The binder covers a mostly helical face of an Hpt domain-containing protein from Devosiaceae. This surface mixes nonpolar side chains with a low patch of glycine and alanine, and has charged and polar residues around its edges. Every structure and every effect on binding described here is a computed estimate, plausible but never measured.

Target: MARSLEALFPAAYEAAARRRPIDLVHLAKQTLGDWALECEVMRMFDEVARTYFGRLEASTNSQELLVNLHALKGAASGVGAWGIVDMCKLAEHEVRQGDINPERIDDIAMTVEETRVFIAELLEDEPI

Starting binder: DEEEELSDEQFLQVLMRLENDFAEFMMEDLEEEVEEEEDEDEEEALYRMFDDQAEHFAQLLKRIFLRRLRRRRRRQ

The binder has 76 residues and meets the target mainly through two helices. The first lies against target H70, G74 and A75 and also reaches Q30 and L37, while the second runs past V67, Y52, M44 and E40. Each candidate is made from, and compared with, the reference, meaning the best design up to that point.

## Candidate 1: E33M

Binder E33, in the first helix, forms a salt bridge with target R96. With methionine there, predicted affinity rises sharply, and this candidate becomes the reference. M33 gives up the bridge and lies against target Q63, L66 and V67. Covering that largely nonpolar patch is probably worth more than an ion pair that competes with water.

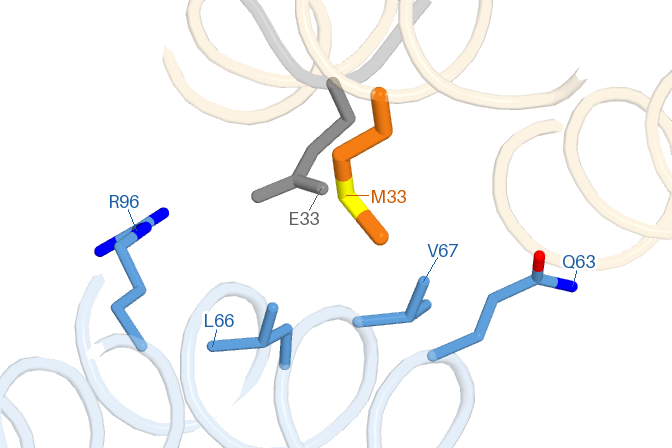
E33M near target Q63, L66, V67 and R96, with the old side chain gray, the new one orange and target residues blue. Each close-up shows one of several predicted models, with close polar atoms joined by dashes; some don't hold up in repeat predictions, and the text doesn't count them.

## Candidate 2: F22L

Binder F22, in the first helix, rests on target G74 and A75. Leucine is strongly disfavored by the calculation and is dropped. L22 only grazes those residues and G78, and binder F25 loses its hold on target H70. Glycine and alanine leave a shallow surface that a broad, flat ring likely covers better than a branched chain.

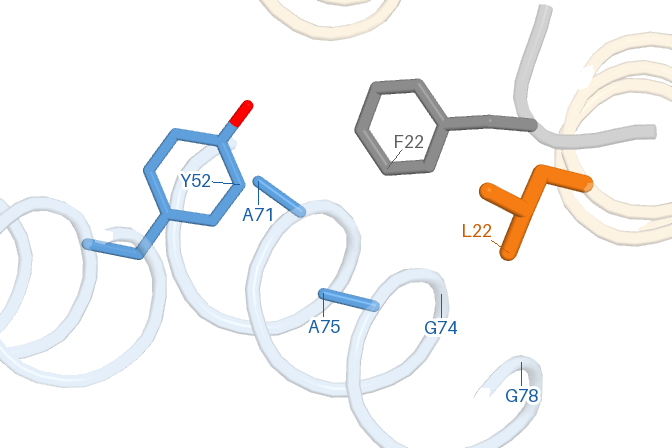
F22L near target Y52, A71, G74, A75 and G78.

## Candidate 3: E42K

Binder E42, in the second helix, just brushes target Q63. Reversing its charge leaves predicted affinity about level, so the reference stands. K42 is equally peripheral, which suggests that charge matters little here.

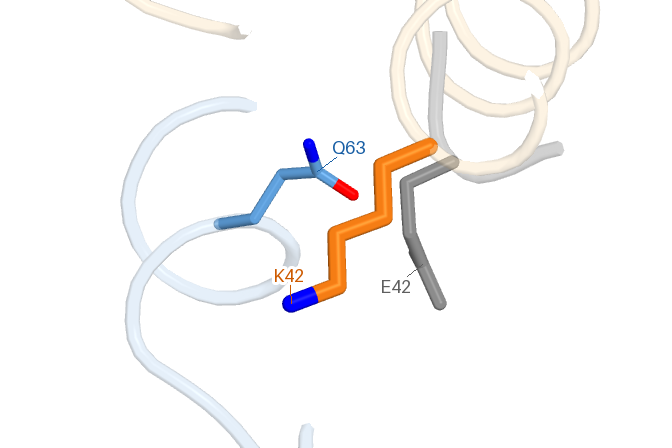
E42K beside target Q63.

## Candidate 4: L6N

Binder L6, in the N-terminal loop, sits against target L32 and D34, with a backbone hydrogen bond to D34. Asparagine is expected to reduce affinity and is not kept. N6 finds no lasting partner, and binder V14 leaves target L32 and L37. The leucine seems to secure a small hydrophobic cluster that a polar amide cannot sustain.

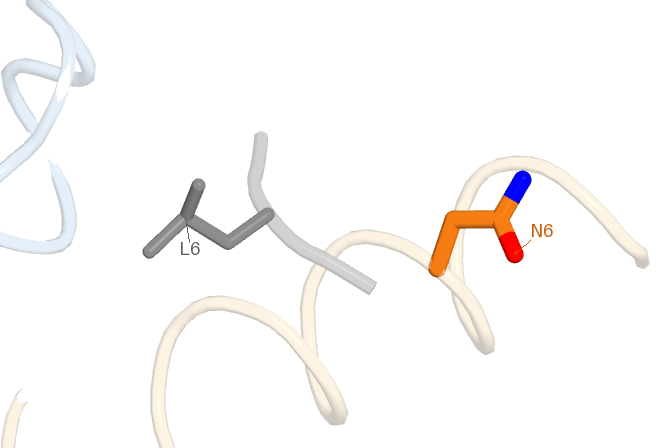
L6N, with the old binder laid onto the new pose and no target residue close enough to draw.

## Candidate 5: H56Y

Binder H56, in the second helix, makes only glancing contact with target E47, T51, Y52 and R55. The tyrosine version outperforms the reference in silico and replaces it. Y56 packs against target V48, T51 and Y52 and hydrogen-bonds to T51. The larger ring apparently fills space that histidine leaves open, while offering a polar group to the threonine.

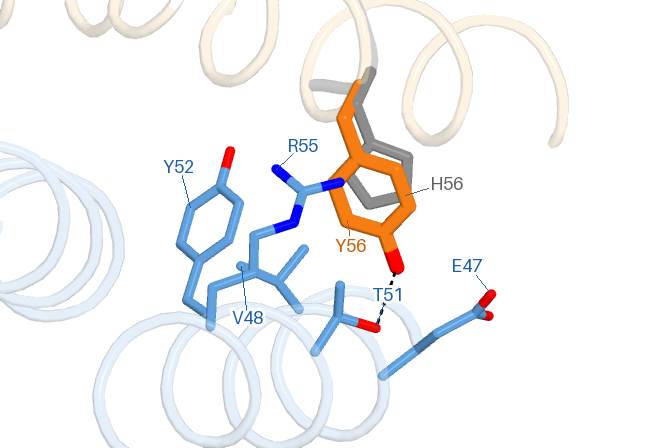
H56Y among target E47, V48, T51, Y52 and R55.

## Candidate 6: F25L and F57W

Binder F25 covers target H70, K73 and G74, with a backbone hydrogen bond to H70, while binder F57 meets target M44 and A75. Together the changes are predicted to diminish binding severely, and neither is retained. W57 keeps the same partners, but L25 scarcely reaches the target, and binder R17 loses its bonds to target Q30. Losing the ring at 25 is the more visible cause, though the bulky tryptophan may contribute.

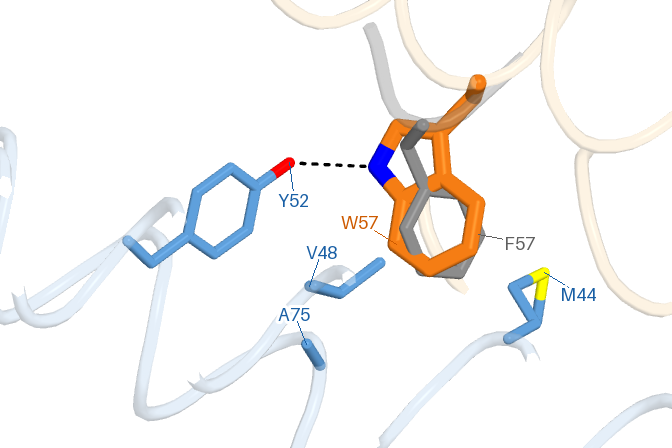
F57W near target M44, V48, Y52 and A75.

## Candidate 7: M26Q and Y56E

Binder M26 lies on target H70 and A71, and binder Y56 on target V48, T51 and Y52. Predicted affinity falls steeply with the pair, which is discarded. Q26 hydrogen-bonds to H70 but leaves A71, and E56 trades the tyrosine's contacts for a salt bridge with target R55. The new polar links probably fail to repay the lost packing, although the cost cannot be divided between the changes.

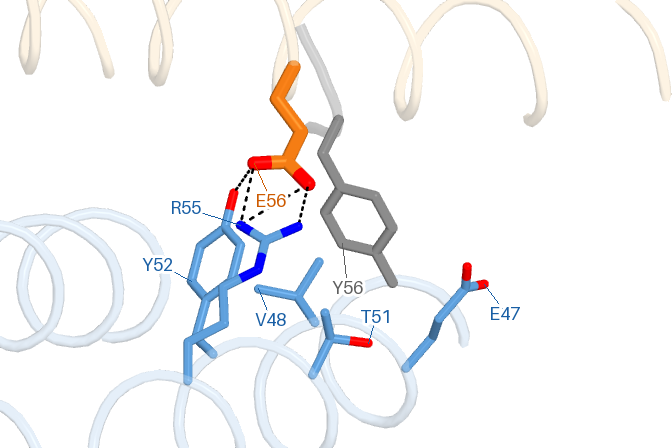
Y56E among target E47, V48, T51, Y52 and R55.

## Candidate 8: F11V and D29H

In the first helix, binder F11 touches target L37. Binder D29 hydrogen-bonds to target H70 and pairs with R96, but also sits near the like-charged E92. The calculation is indifferent to this pair, and the reference stays. V11 still reaches L37, while H29 rests on H70 and hydrogen-bonds to R96. Relief from repulsion may offset the lost salt bridge.

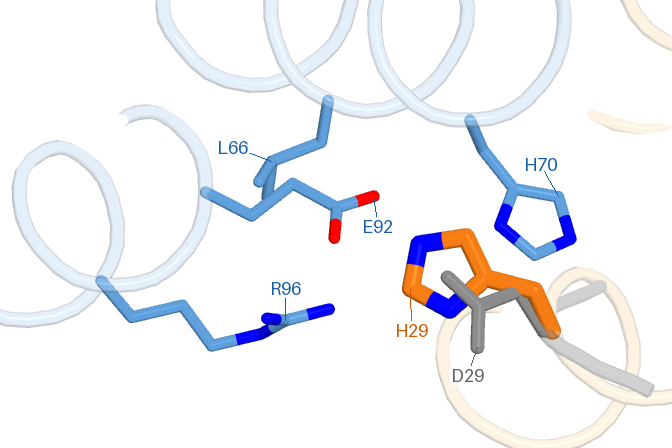
D29H near target L66, H70, E92 and R96.

## Candidate 9: E37D

Binder E37, in the loop between the helices, has marginal contact with target Q63. Aspartate underperforms in silico and is set aside. D37 has no stable contact, and binder M49 and F50 slip off target Q63 and H70, respectively. So faint an original contact does not readily explain the result.

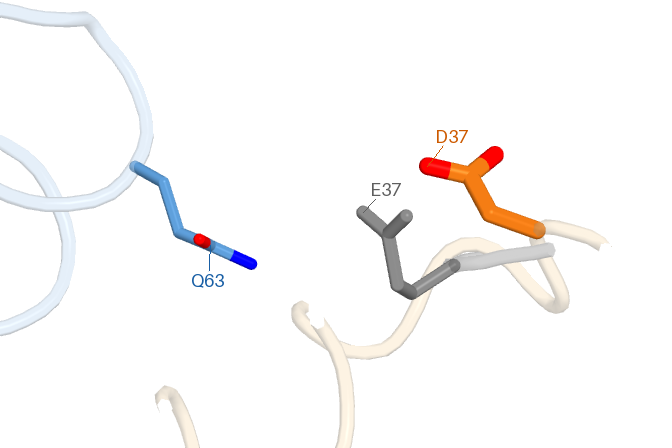
E37D near target Q63.

## Candidate 10: F22M

In the current reference, binder F22 contacts target Y52 as well as G74 and A75. Methionine is expected to reduce affinity greatly, so phenylalanine remains. M22 settles on target G78 instead, and binder F25 and M26 lose contact with target H70 and A71, respectively. As with leucine, hydrophobicity alone seems insufficient without the ring's shape.

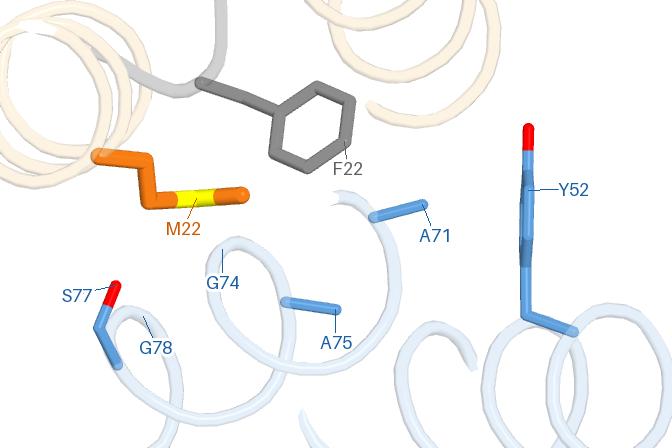
F22M near target Y52, A71, G74, A75, S77 and G78.

## Candidate 11: R17L

Binder R17, in the first helix, hydrogen-bonds to both the side chain and the backbone of target Q30. Leucine brings a large fall in predicted affinity and is not adopted. L17 makes no persistent contact. This polar edge presumably needs the reach and hydrogen-bond donors of arginine, which leucine lacks.

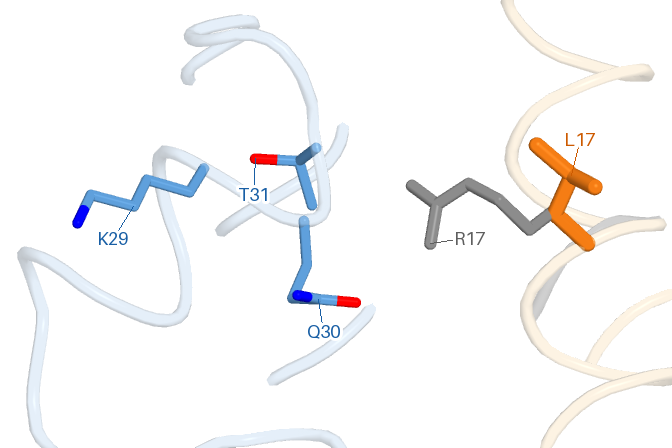
R17L near target K29, Q30 and T31.

## Candidate 12: F22I and L60Y

Binder F22 spans target Y52, G74 and A75, while binder L60, in the second helix, lies on target M44, E47 and V48. The calculation heavily disfavors the combination, and the reference holds. The binder shifts, with I22 moving to target G78 and Y60 hydrogen-bonding to target E47 and the R43 backbone. Earlier results at position 22 suggest that losing the ring could suffice, leaving the tyrosine's own effect unknown.

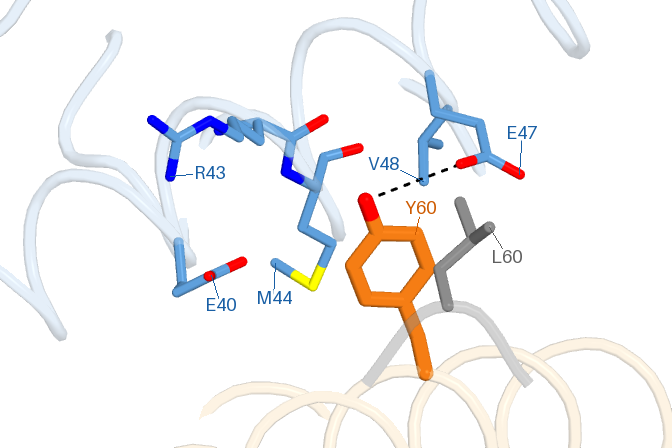
L60Y near target E40, R43, M44, E47 and V48.

## Candidate 13: L6F and R67L

Binder L6 holds target L32 and D34, and binder R67, late in the second helix, forms a salt bridge with target E40. This candidate underperforms badly in silico and goes no further. F6 relocates to target A36, L37 and E40, while L67 has no steady partner. Either the displaced loop or the missing charge pair could be responsible.

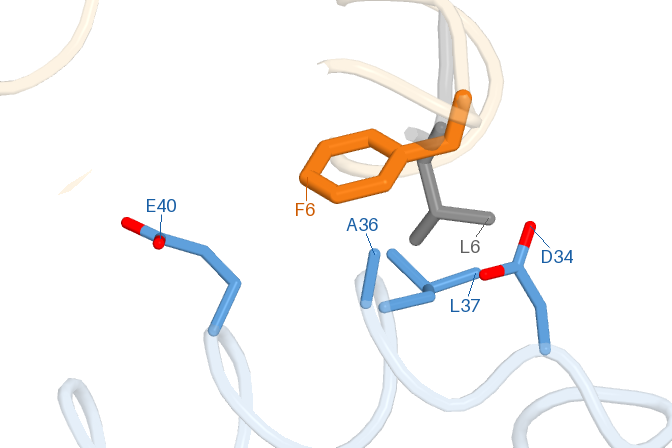
L6F near target D34, A36, L37 and E40, with the old binder laid onto the new pose.

## Candidate 14: E5M and E42N

Binder E5, in the N-terminal loop, skims target D34, as binder E42 does target Q63. Predicted affinity hardly moves, and neither change is carried forward. M5 gains a backbone hydrogen bond to D34, while N42 stays on the fringe. Both side chains probably remain too exposed to matter much.

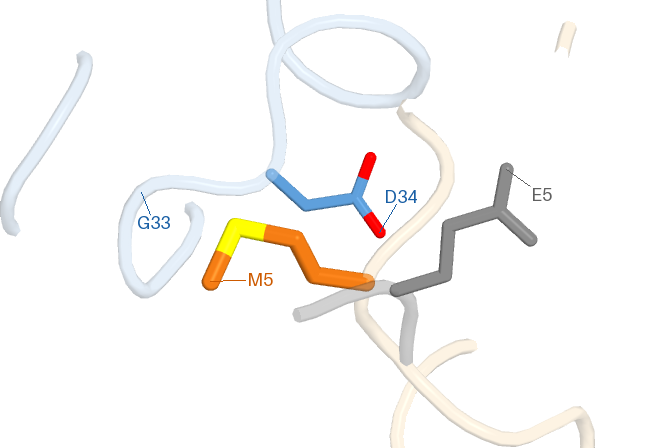
E5M beside target G33 and D34.

## Candidate 15: Q53I and F57Y

In the second helix, binder Q53 lies against target Y52, R55 and A71 and hydrogen-bonds to R55 and N68. Binder F57 touches target M44 and A75. The pair is predicted to boost binding, and both changes enter the reference. I53 sheds those hydrogen bonds but keeps the packing and a backbone bond to Y52, while Y57 adds contact with target V48. A closer nonpolar fit is a plausible reason, but neither change can be credited alone.

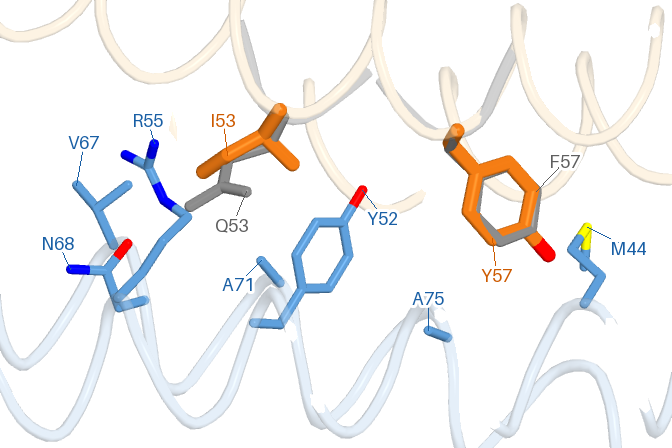
Q53I and F57Y among target M44, Y52, R55, V67, N68, A71 and A75.

## Candidate 16: M27Q and L60Q

Binder M27, in the first helix, has no regular target contact, while binder L60 meets target M44 and E47. With glutamine at both sites, the design performs much like the reference in silico and does not replace it. Q27 remains unengaged, and Q60 lies on target M44 and V48. Glutamine's methylene groups may supply enough packing at position 60.

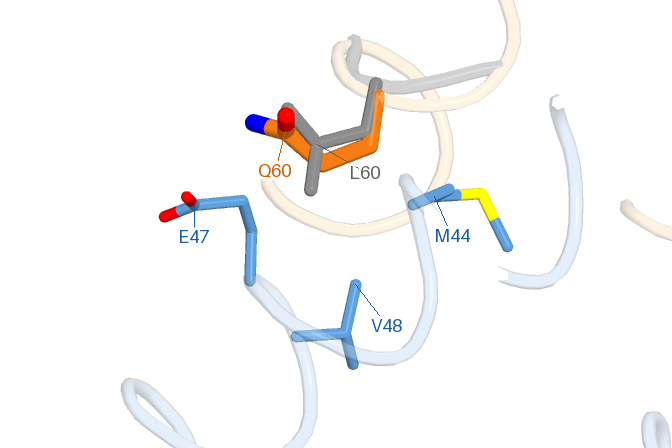
L60Q near target M44, E47 and V48.

## Candidate 17: F25R and L46D

Binder F25 lies across target H70, K73 and G74, and binder L46, in the second helix, touches target Q63. Predicted affinity drops sharply, and both changes are abandoned. The binder moves, with R25 going to target S77 and D46 hydrogen-bonding to Q63, while binder D29 exchanges target R96 for K73. Removing the ring at 25 is again a likely factor, though the aspartate may add to the cost.

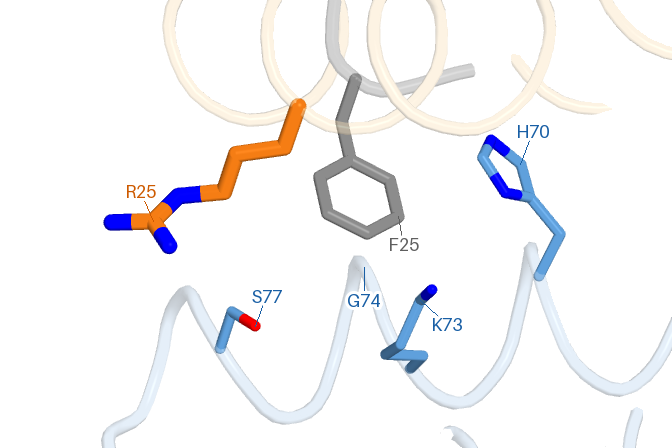
F25R near target H70, K73, G74 and S77.

## Candidate 18: F11Y

Binder F11 rests against target L37. Tyrosine is neither favored nor disfavored by the calculation, so the reference is unchanged. Y11 keeps that contact, and its hydroxyl appears to add nothing. Valine also maintains it, suggesting a tolerant position.

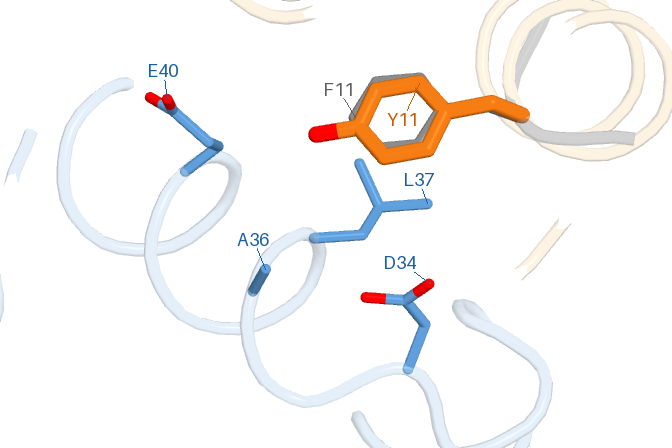
F11Y near target D34, A36, L37 and E40.

## The resulting design

The best design overall is candidate 15, carrying E33M, H56Y, Q53I and F57Y. Its predicted affinity is far above that of the starting binder, and its interface is modelled with confidence.

Final binder: DEEEELSDEQFLQVLMRLENDFAEFMMEDLEEMVEEEEDEDEEEALYRMFDDIAEYYAQLLKRIFLRRLRRRRRRQ

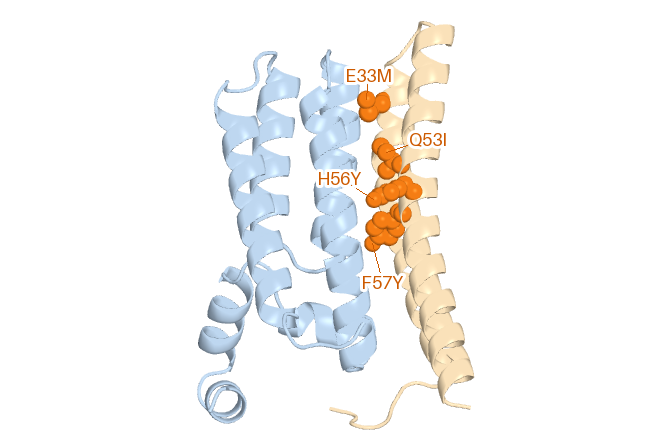
The final complex, with the target pale blue, the binder pale orange and side chains that differ from the start as orange spheres.

## What the predictions favor

The predictions favor aromatic cover for the low patch around target G74 and A75. Phenylalanine at binder position 22 is the clearest case. The same appears true at 25, though its replacements all come with a second change.

Around that patch, the calculation prefers methionine at binder 33 against target Q63 and V67, and tyrosine at 56 against target V48, T51 and Y52. Isoleucine at 53 and tyrosine at 57 are favored as a pair. At the edges, it favors arginine at 17 for target Q30 and leucine at 6 for target L32 and D34. Binder R67 pairs with target E40 and is prudent to keep, although its contribution is not isolated.

Binder positions 5, 11, 27, 29, 42 and 60 appear to allow some variation, mostly on the evidence of paired changes. The predictions argue against aliphatic residues at 22, removing the hydrogen-bond donors at 17, asparagine at 6 and aspartate at 37. They also caution against giving up close packing to gain a salt bridge or hydrogen bond.